Reshaping a minibinder for a helix-turn-helix protein

The target was a helix-turn-helix DNA-binding domain protein, and the sequence used may be just one domain of it.

Target sequence: MSRHNARHTDPATSHRAARANRASRQSHKRMMLAGFALFPVNGCTDAEAAESAGLMQPGVCWWHRASDLRDAGLIAWKTRADGTRVTVRGPNGVRVGVSVITDAGRDAVRGAA

Starting binder: MEEEEEREELIERARREFSKYGDPEDEKEFKKRLKRVLNSPNKPESLDDLELALQAIIAYFAFLEEAREERRR

In silico complex, binder last:
Amino acid sequence: MSRHNARHTDPATSHRAARANRASRQSHKRMMLAGFALFPVNGCTDAEAAESAGLMQPGVCWWHRASDLRDAGLIAWKTRADGTRVTVRGPNGVRVGVSVITDAGRDAVRGAA
Amino acid sequence: MEEEEEREELIERARREFSKYGDPEDEKEFKKRLKRVLNSPNKPESLDDLELALQAIIAYFAFLEEAREERRR
């Protein structure tokens, strides 16, 4: 293939979206945490946090990042007074849990700012 | 100071922080996120929650810049 060229040209304006897709898992966890911190009283779903974080893109495993945040105690499943999990209906009709930022998560956001 | 004035001072501080340290290319996205927080049905009601949400907006752009730098490597 005589016209092979090792370089690719990306337009400057499209680079922002492409660069966000290549961000590390640590950066994605922090961005997801910031997404949950936007709504600290009522919380939001993992997908809502991902949308807020700009991570609703192919190849970005935002649901794993949300799970990592729960495992670290930075967000928690929202529960009712009887201990049952609060769920909401997602776009596809599937019920999904709601998470709320914890005090540890709030401290982590404030430490980064 | 009245609570409304304190809320406006917090919001203005976040605008100044972005103007001083933020990437000018991100100004539209910053304004969009600020408007979304302030007009949401889930909007922060206390000054402490408002300050957290504003800090989260600023932190988002810091984390985004980290992601941009990692992509340049």

The starting design was a 73-residue helical minibinder, rich in charged side chains, with no well-defined position on the target. All structures and outcomes here are computed predictions, and none comes from an experiment. Each trial altered the current lead, which at first was the starting design. Changes always refer to binder residues.

Trial 1. R36I replaced an arginine in the binder's second helix, which had no known target partner, with a branched hydrocarbon side chain. The variant was predicted to bind about as well as the current lead. Its position on the target remained uncertain, and the change was set aside.

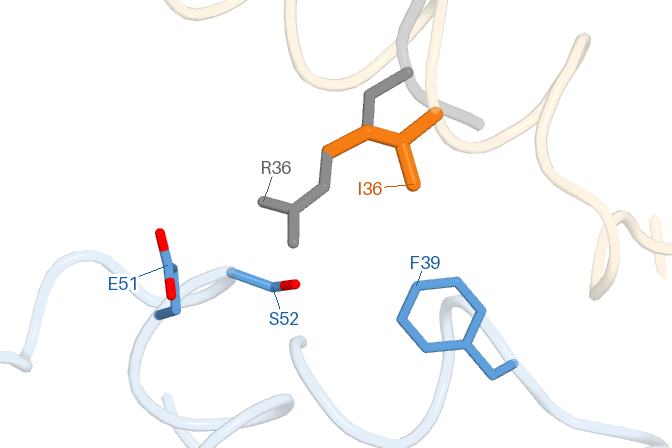
R36I near target F39, E51 and S52, with the old side chain in gray, the new one in orange and target residues in blue. Only one of the repeated predictions is pictured each time, with dashes for its possible hydrogen bonds; only those that persist from model to model count as bonds in the text.

Trial 2. A67L enlarged an alanine in the third helix that had no assignable contacts. Were it adopted, the target was expected to be held about equally tightly. Leucine offers more surface to bury, but no definite binding arrangement emerged, and alanine stayed.

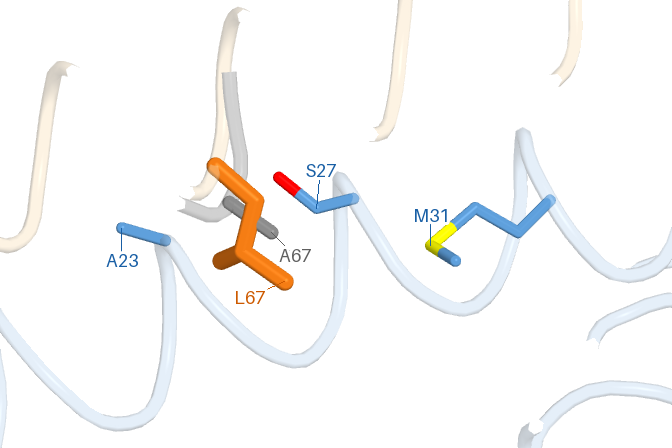
A67L with target A23, S27 and M31.

Trial 3. E25W put a large aromatic ring in place of a second-helix glutamate with no established partner. Introduced into the current lead, it produced no real change in predicted binding. Tryptophan can anchor an interface when it finds a pocket, but there was no sign of that here, and it was dropped.

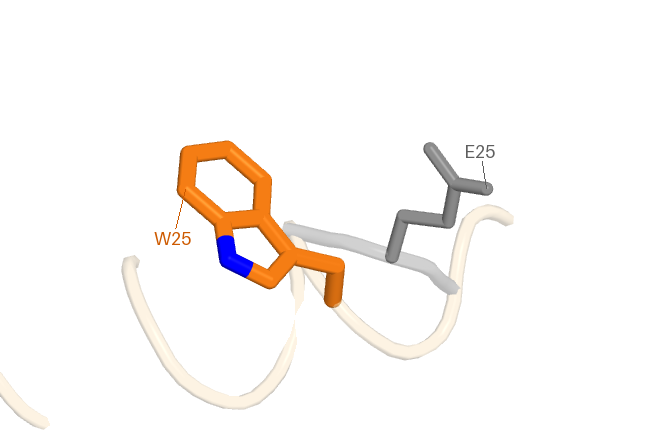
E25W, with the old binder overlaid on the new pose and no target residue close enough to draw.

Trial 4. P44D/R71L exchanged a loop proline for aspartate and an arginine late in the third helix for leucine. Neither old residue could be placed against the target. Relative to the current lead, the pair left the modelled association about the same. The docking stayed unresolved, and neither change was kept.

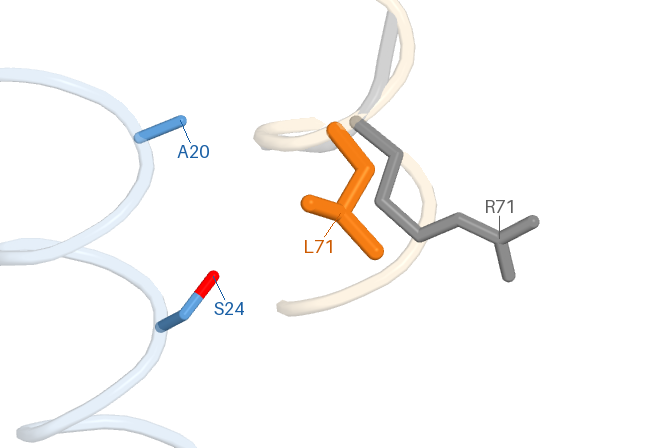
R71L with target A20 and S24, the old binder overlaid on the new pose.

Trial 5. A56I added branched bulk to the third helix, at an alanine whose contacts were unknown. The predicted outcome was a loss of affinity. With neither version reliably docked, contacts could not explain it, though isoleucine does need more room than alanine and favors a helix less. Alanine was retained.

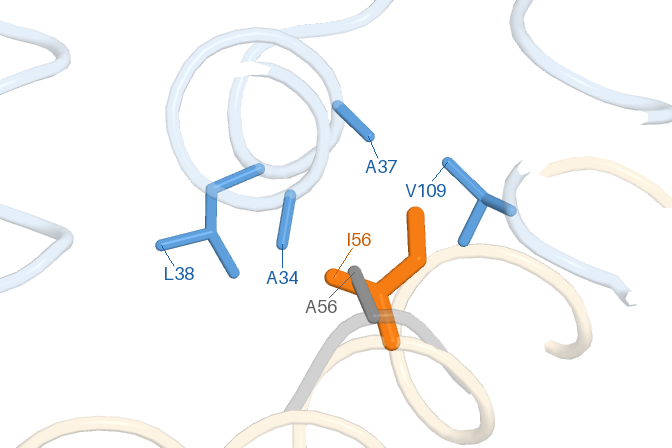
A56I with target A34, A37, L38 and V109.

Trial 6. N42L made a polar residue hydrophobic in the loop between the second and third helices, where the asparagine had no identifiable partner. The bottom line was that computed binding was essentially unaffected. The binder still had no settled site, and the lead kept its asparagine.

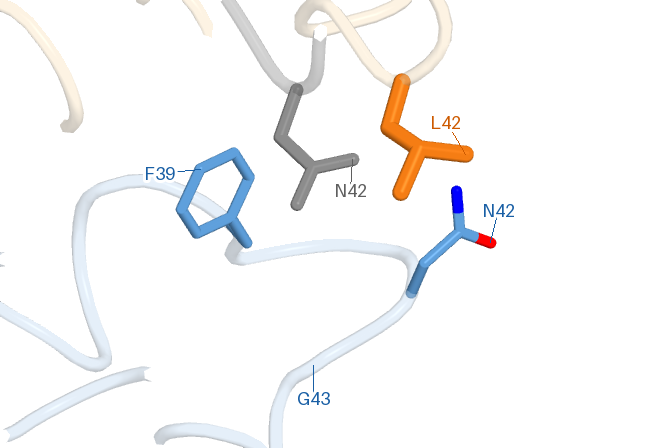
The binder's N42L with target F39, N42 and G43.

Trial 7. R71L came up by itself, removing a positive charge from a third-helix position with no defined contacts. Predicted binding was on par with the current lead. As when it accompanied P44D, the leucine brought no clear docking, and it was not carried forward.

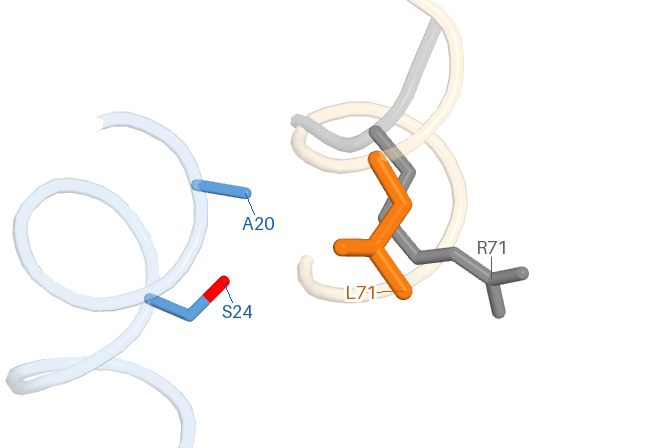
R71L with target A20 and S24, the old binder superimposed on the new pose.

Trial 8. Q55I traded a third-helix glutamine, whose partners could not be determined, for a side chain unable to form hydrogen bonds. With this change, the target was expected to be held about as firmly as before. The complex remained too uncertain to show what either residue did, and glutamine stayed.

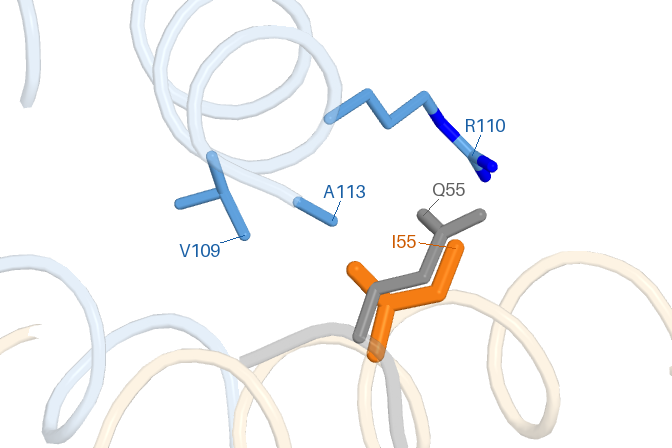
Q55I with target V109, R110 and A113.

Trial 9. A56V returned to the third-helix alanine, still without known contacts, and supplied a smaller branched side chain than isoleucine. Placed in the current lead, it produced a loss in predicted binding and was rejected. Again there was no dependable geometry to inspect. Valine and isoleucine both branch right next to the backbone, so their shared result suggested either limited space or a preference for a better helix former.

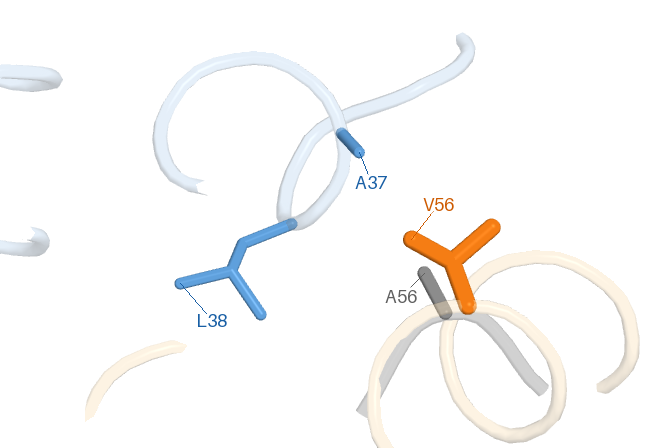
A56V with target A37 and L38, the old binder overlaid on the new pose.

Trial 10. Y60T cut a third-helix tyrosine, with no assigned partner, down to a short side chain that still carried a hydroxyl. Compared with the current lead, it did not appreciably alter the modelled association. Neither version docked clearly, so this said little about the ring's value. Tyrosine remained.

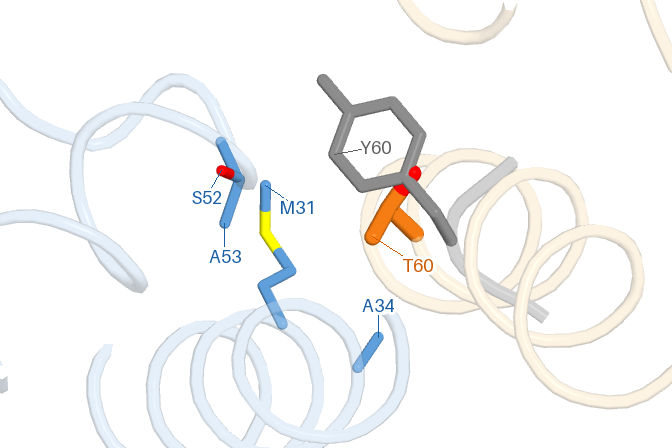
Y60T with target M31, A34, S52 and A53.

Trial 11. R71F tried an aromatic ring in place of the arginine near the binder's end, whose contacts were still undefined. The prediction was for about the same affinity. Like leucine, phenylalanine gave the binder no definite place on the target, and it was passed over.

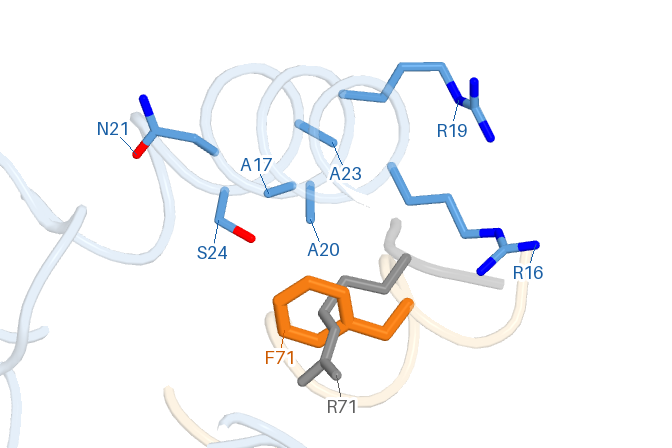
R71F with target R16, A17, R19, A20, N21, A23 and S24.

Trial 12. F63Q swapped a third-helix phenylalanine, with no established contacts, for a long polar side chain. The upshot was poorer predicted binding, and the change was discarded. Glutamine may have been too polar for its surroundings, but with the placement unresolved, that was only a guess.

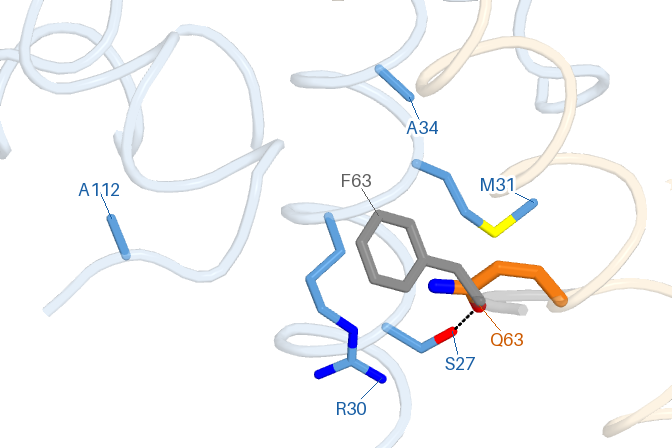
F63Q with target S27, R30, M31, A34 and A112.

Trial 13. E25K/D26N reversed one negative charge in the second helix and neutralized its neighbor. Neither acid had a known partner. The variant was predicted to be roughly level with the current lead. The shift in charge did not settle the binder on any site, and both acids stayed.

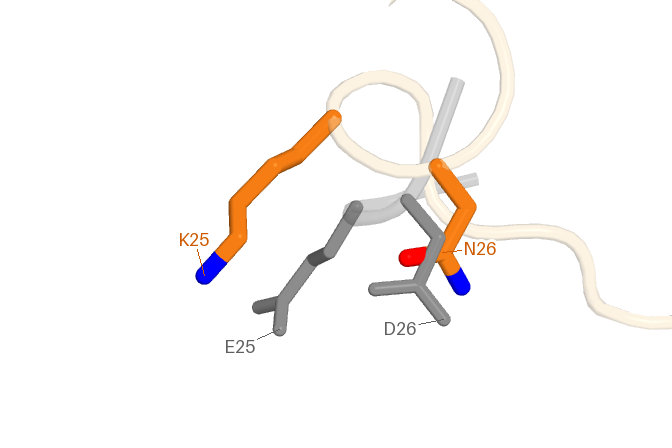
E25K/D26N, with the old binder overlaid on the new pose and no target residue near enough to show.

Trial 14. D48Y replaced an aspartate early in the third helix, with no assignable contacts, by a large neutral ring. Had it been adopted, the expected hold on the target would have been much the same. The docking remained ambiguous, and the aspartate was left in place.

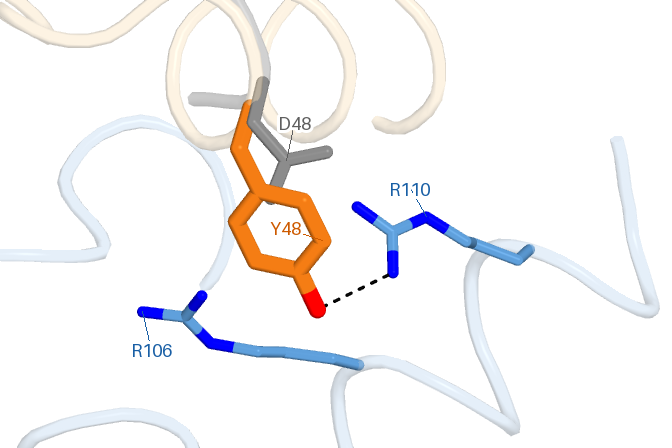
D48Y with target R106 and R110.

Trial 15. R33M substituted flexible, uncharged methionine for a second-helix arginine with no known partner. Introduced into the current lead, it produced a large gain in predicted binding, and the variant became the lead. The binder now took up a well-defined position, although M33 itself only grazed target L38 and S52. Such light contact hardly accounted for the gain. Removing the arginine may have mattered more, since a charge is costly to bury beside a leucine, or methionine may have helped the binder's own helices fit together.

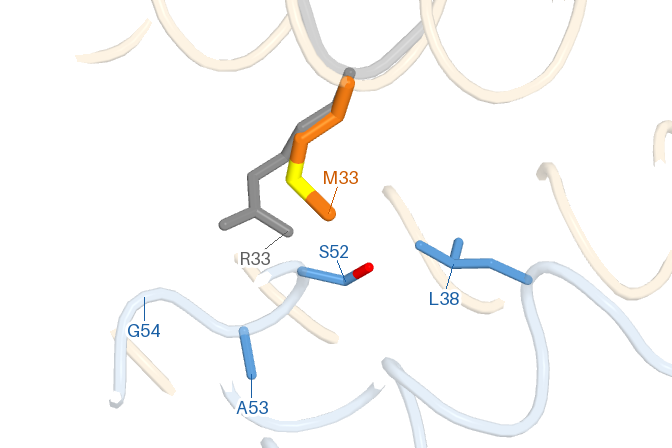
R33M with target L38, S52, A53 and G54.

Trial 16. F63A reduced a third-helix phenylalanine to a methyl group. In the current lead, its ring lay against target R30, M31 and A112. Relative to that lead, the change greatly strengthened the modelled association, and it was kept alongside R33M.

A63 still met target R30 and M31 but no longer reached A112. Elsewhere on the helix, binder I57 came to rest against target L38, binder I58 against target A113, and binder A59 against target A112. The ring had probably been propping the helix away from the surface. Glutamine, tried before R33M, is both longer and more polar than alanine, so the two results were consistent with a preference for something small and nonpolar.

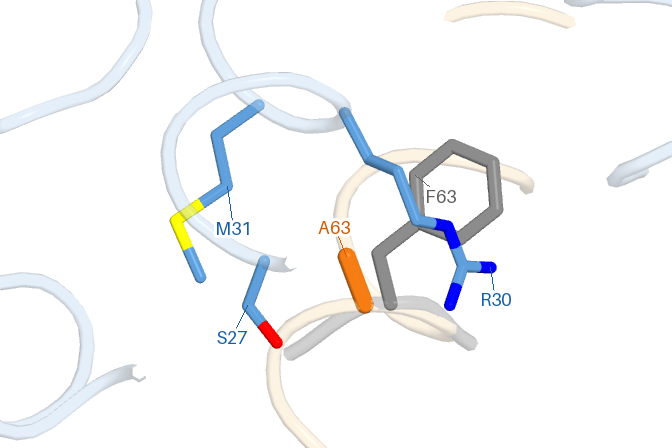
F63A with target S27, R30 and M31, the old binder overlaid on the new pose.

Trial 17. L64F put an aromatic ring at the next position along the third helix, where leucine nestled against target M31. The predicted outcome was a large loss of affinity, so leucine stayed. F64 only brushed M31. Farther away, binder Q55 lost its hydrogen bond to target R110, and binder I58 lost contact with target A113. The broad, rigid ring apparently fitted less well than leucine and shifted the helix enough to disturb contacts a couple of turns away.

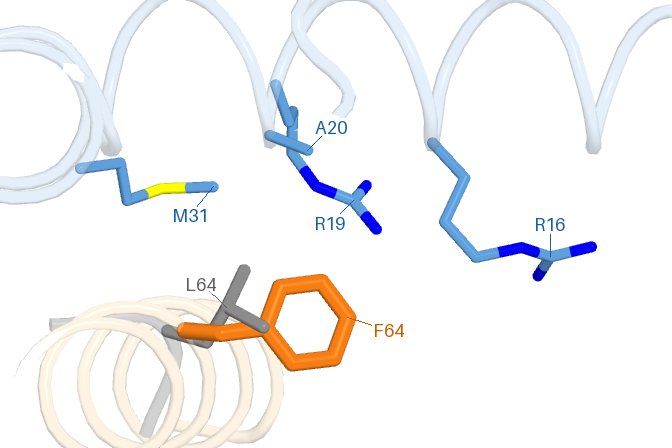
L64F with target R16, R19, A20 and M31.

Trial 18. K32R/R36I changed two residues a turn apart on the second helix. K32 had no persistent contact with the target, while R36 lay against target S52 and hydrogen-bonded to it. The bottom line was improved predicted binding, and both changes entered the current lead.

R32 now rested on target S52 and hydrogen-bonded to its backbone, while I36 sat against target F39 and S52. Binder P44 gained contact with target P40, and binder Y60 with target A34. In exchange, binder S40, A56 and I57 lost their contacts with target F39, A37 and L38, respectively. The pair plausibly divided the work, with arginine supplying the hydrogen bond and isoleucine giving the aromatic F39 a nonpolar neighbor. Neither could be credited alone, as R36I had been tried singly only in the undocked starting design, where it made no clear difference.

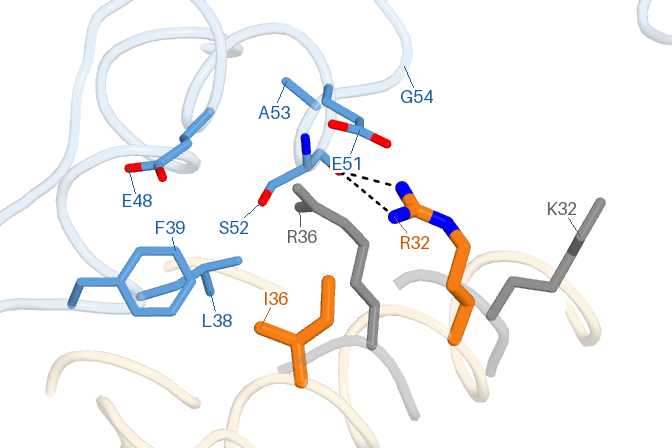
K32R/R36I with target L38, F39, E48, E51, S52, A53 and G54.

Trial 19. I57M/R68K made two conservative swaps in the third helix. I57 was in faint contact with target L38, and R68 had no lasting partner. The variant was predicted to bind more loosely than the current lead and was not kept.

M57 still only skimmed target L38, and K68 found no regular partner either. Binder R32 gained a hydrogen bond to the backbone of target E51, and binder S40 regained target F39. However, binder R32, P44 and Q55 no longer lay snugly against target S52, P40 and A113, respectively. This suggested a small, unfavorable shift of the binder, though the contacts did not reveal which change caused it.

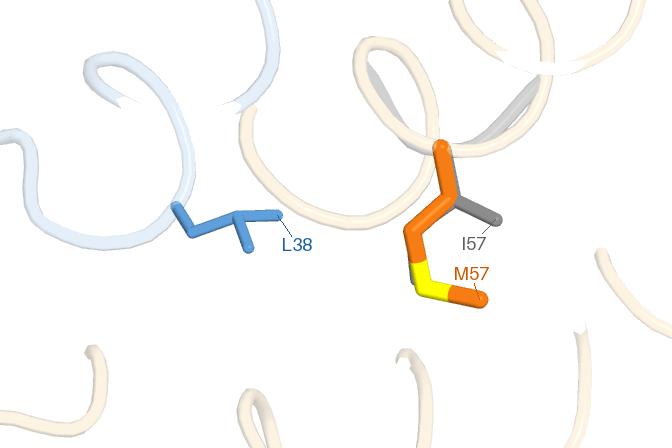
I57M with target L38.

The best design overall was the one from trial 18. It carried K32R/R33M/R36I/F63A and was predicted to bind far better than the start, with a well-defined interface.

Final binder: MEEEEEREELIERARREFSKYGDPEDEKEFKRMLKIVLNSPNKPESLDDLELALQAIIAYFAALEEAREERRR

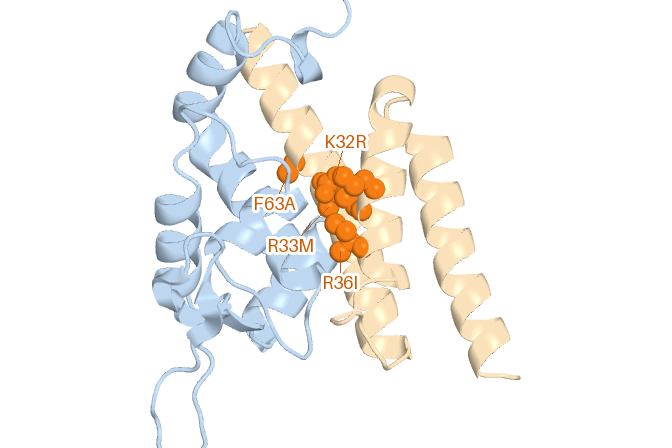
The final complex, with the target in pale blue, the binder in pale orange and side chains that differ from the start as orange spheres.

So what does this target want? The predictions favored a helix lying close along a largely nonpolar surface, with small residues where the fit was tight. Binder A53 met target L38, binder A56 met target A34, binder A59 met target A112, and binder A63 met target R30. Larger side chains reached outward: binder L52 touched target P40, R106, V109 and R110, while binder Y60 covered target M31, A34 and A53 and hydrogen-bonded to the backbone of that A53.

Around this core, the modelled interface paired acids with the target's arginines. Binder D48 formed salt bridges with target R106 and R110, binder D49 with target R106, and binder E66 with target R30. Binder Q55 added a hydrogen bond to target R110. None of these positions was varied in a docked design, so their individual worth remained untested.

On the second helix, the predictions favored methionine over arginine at 33, and arginine at 32 together with isoleucine at 36 to engage target S52 and F39. Binder V37 lay against target L38. In the following loop, binder P44 met target P40, and binder N42 touched target F39 and hydrogen-bonded to the target's own N42.

The predictions argued against valine or isoleucine at binder position 56, phenylalanine or glutamine at 63, phenylalanine at 64, and the I57M/R68K pair. Adding hydrophobic bulk was no dependable route to a better design. The largest computed gains came from replacing a charged side chain at the edge of the interface and trimming a ring that seemed to keep the helix from lying close.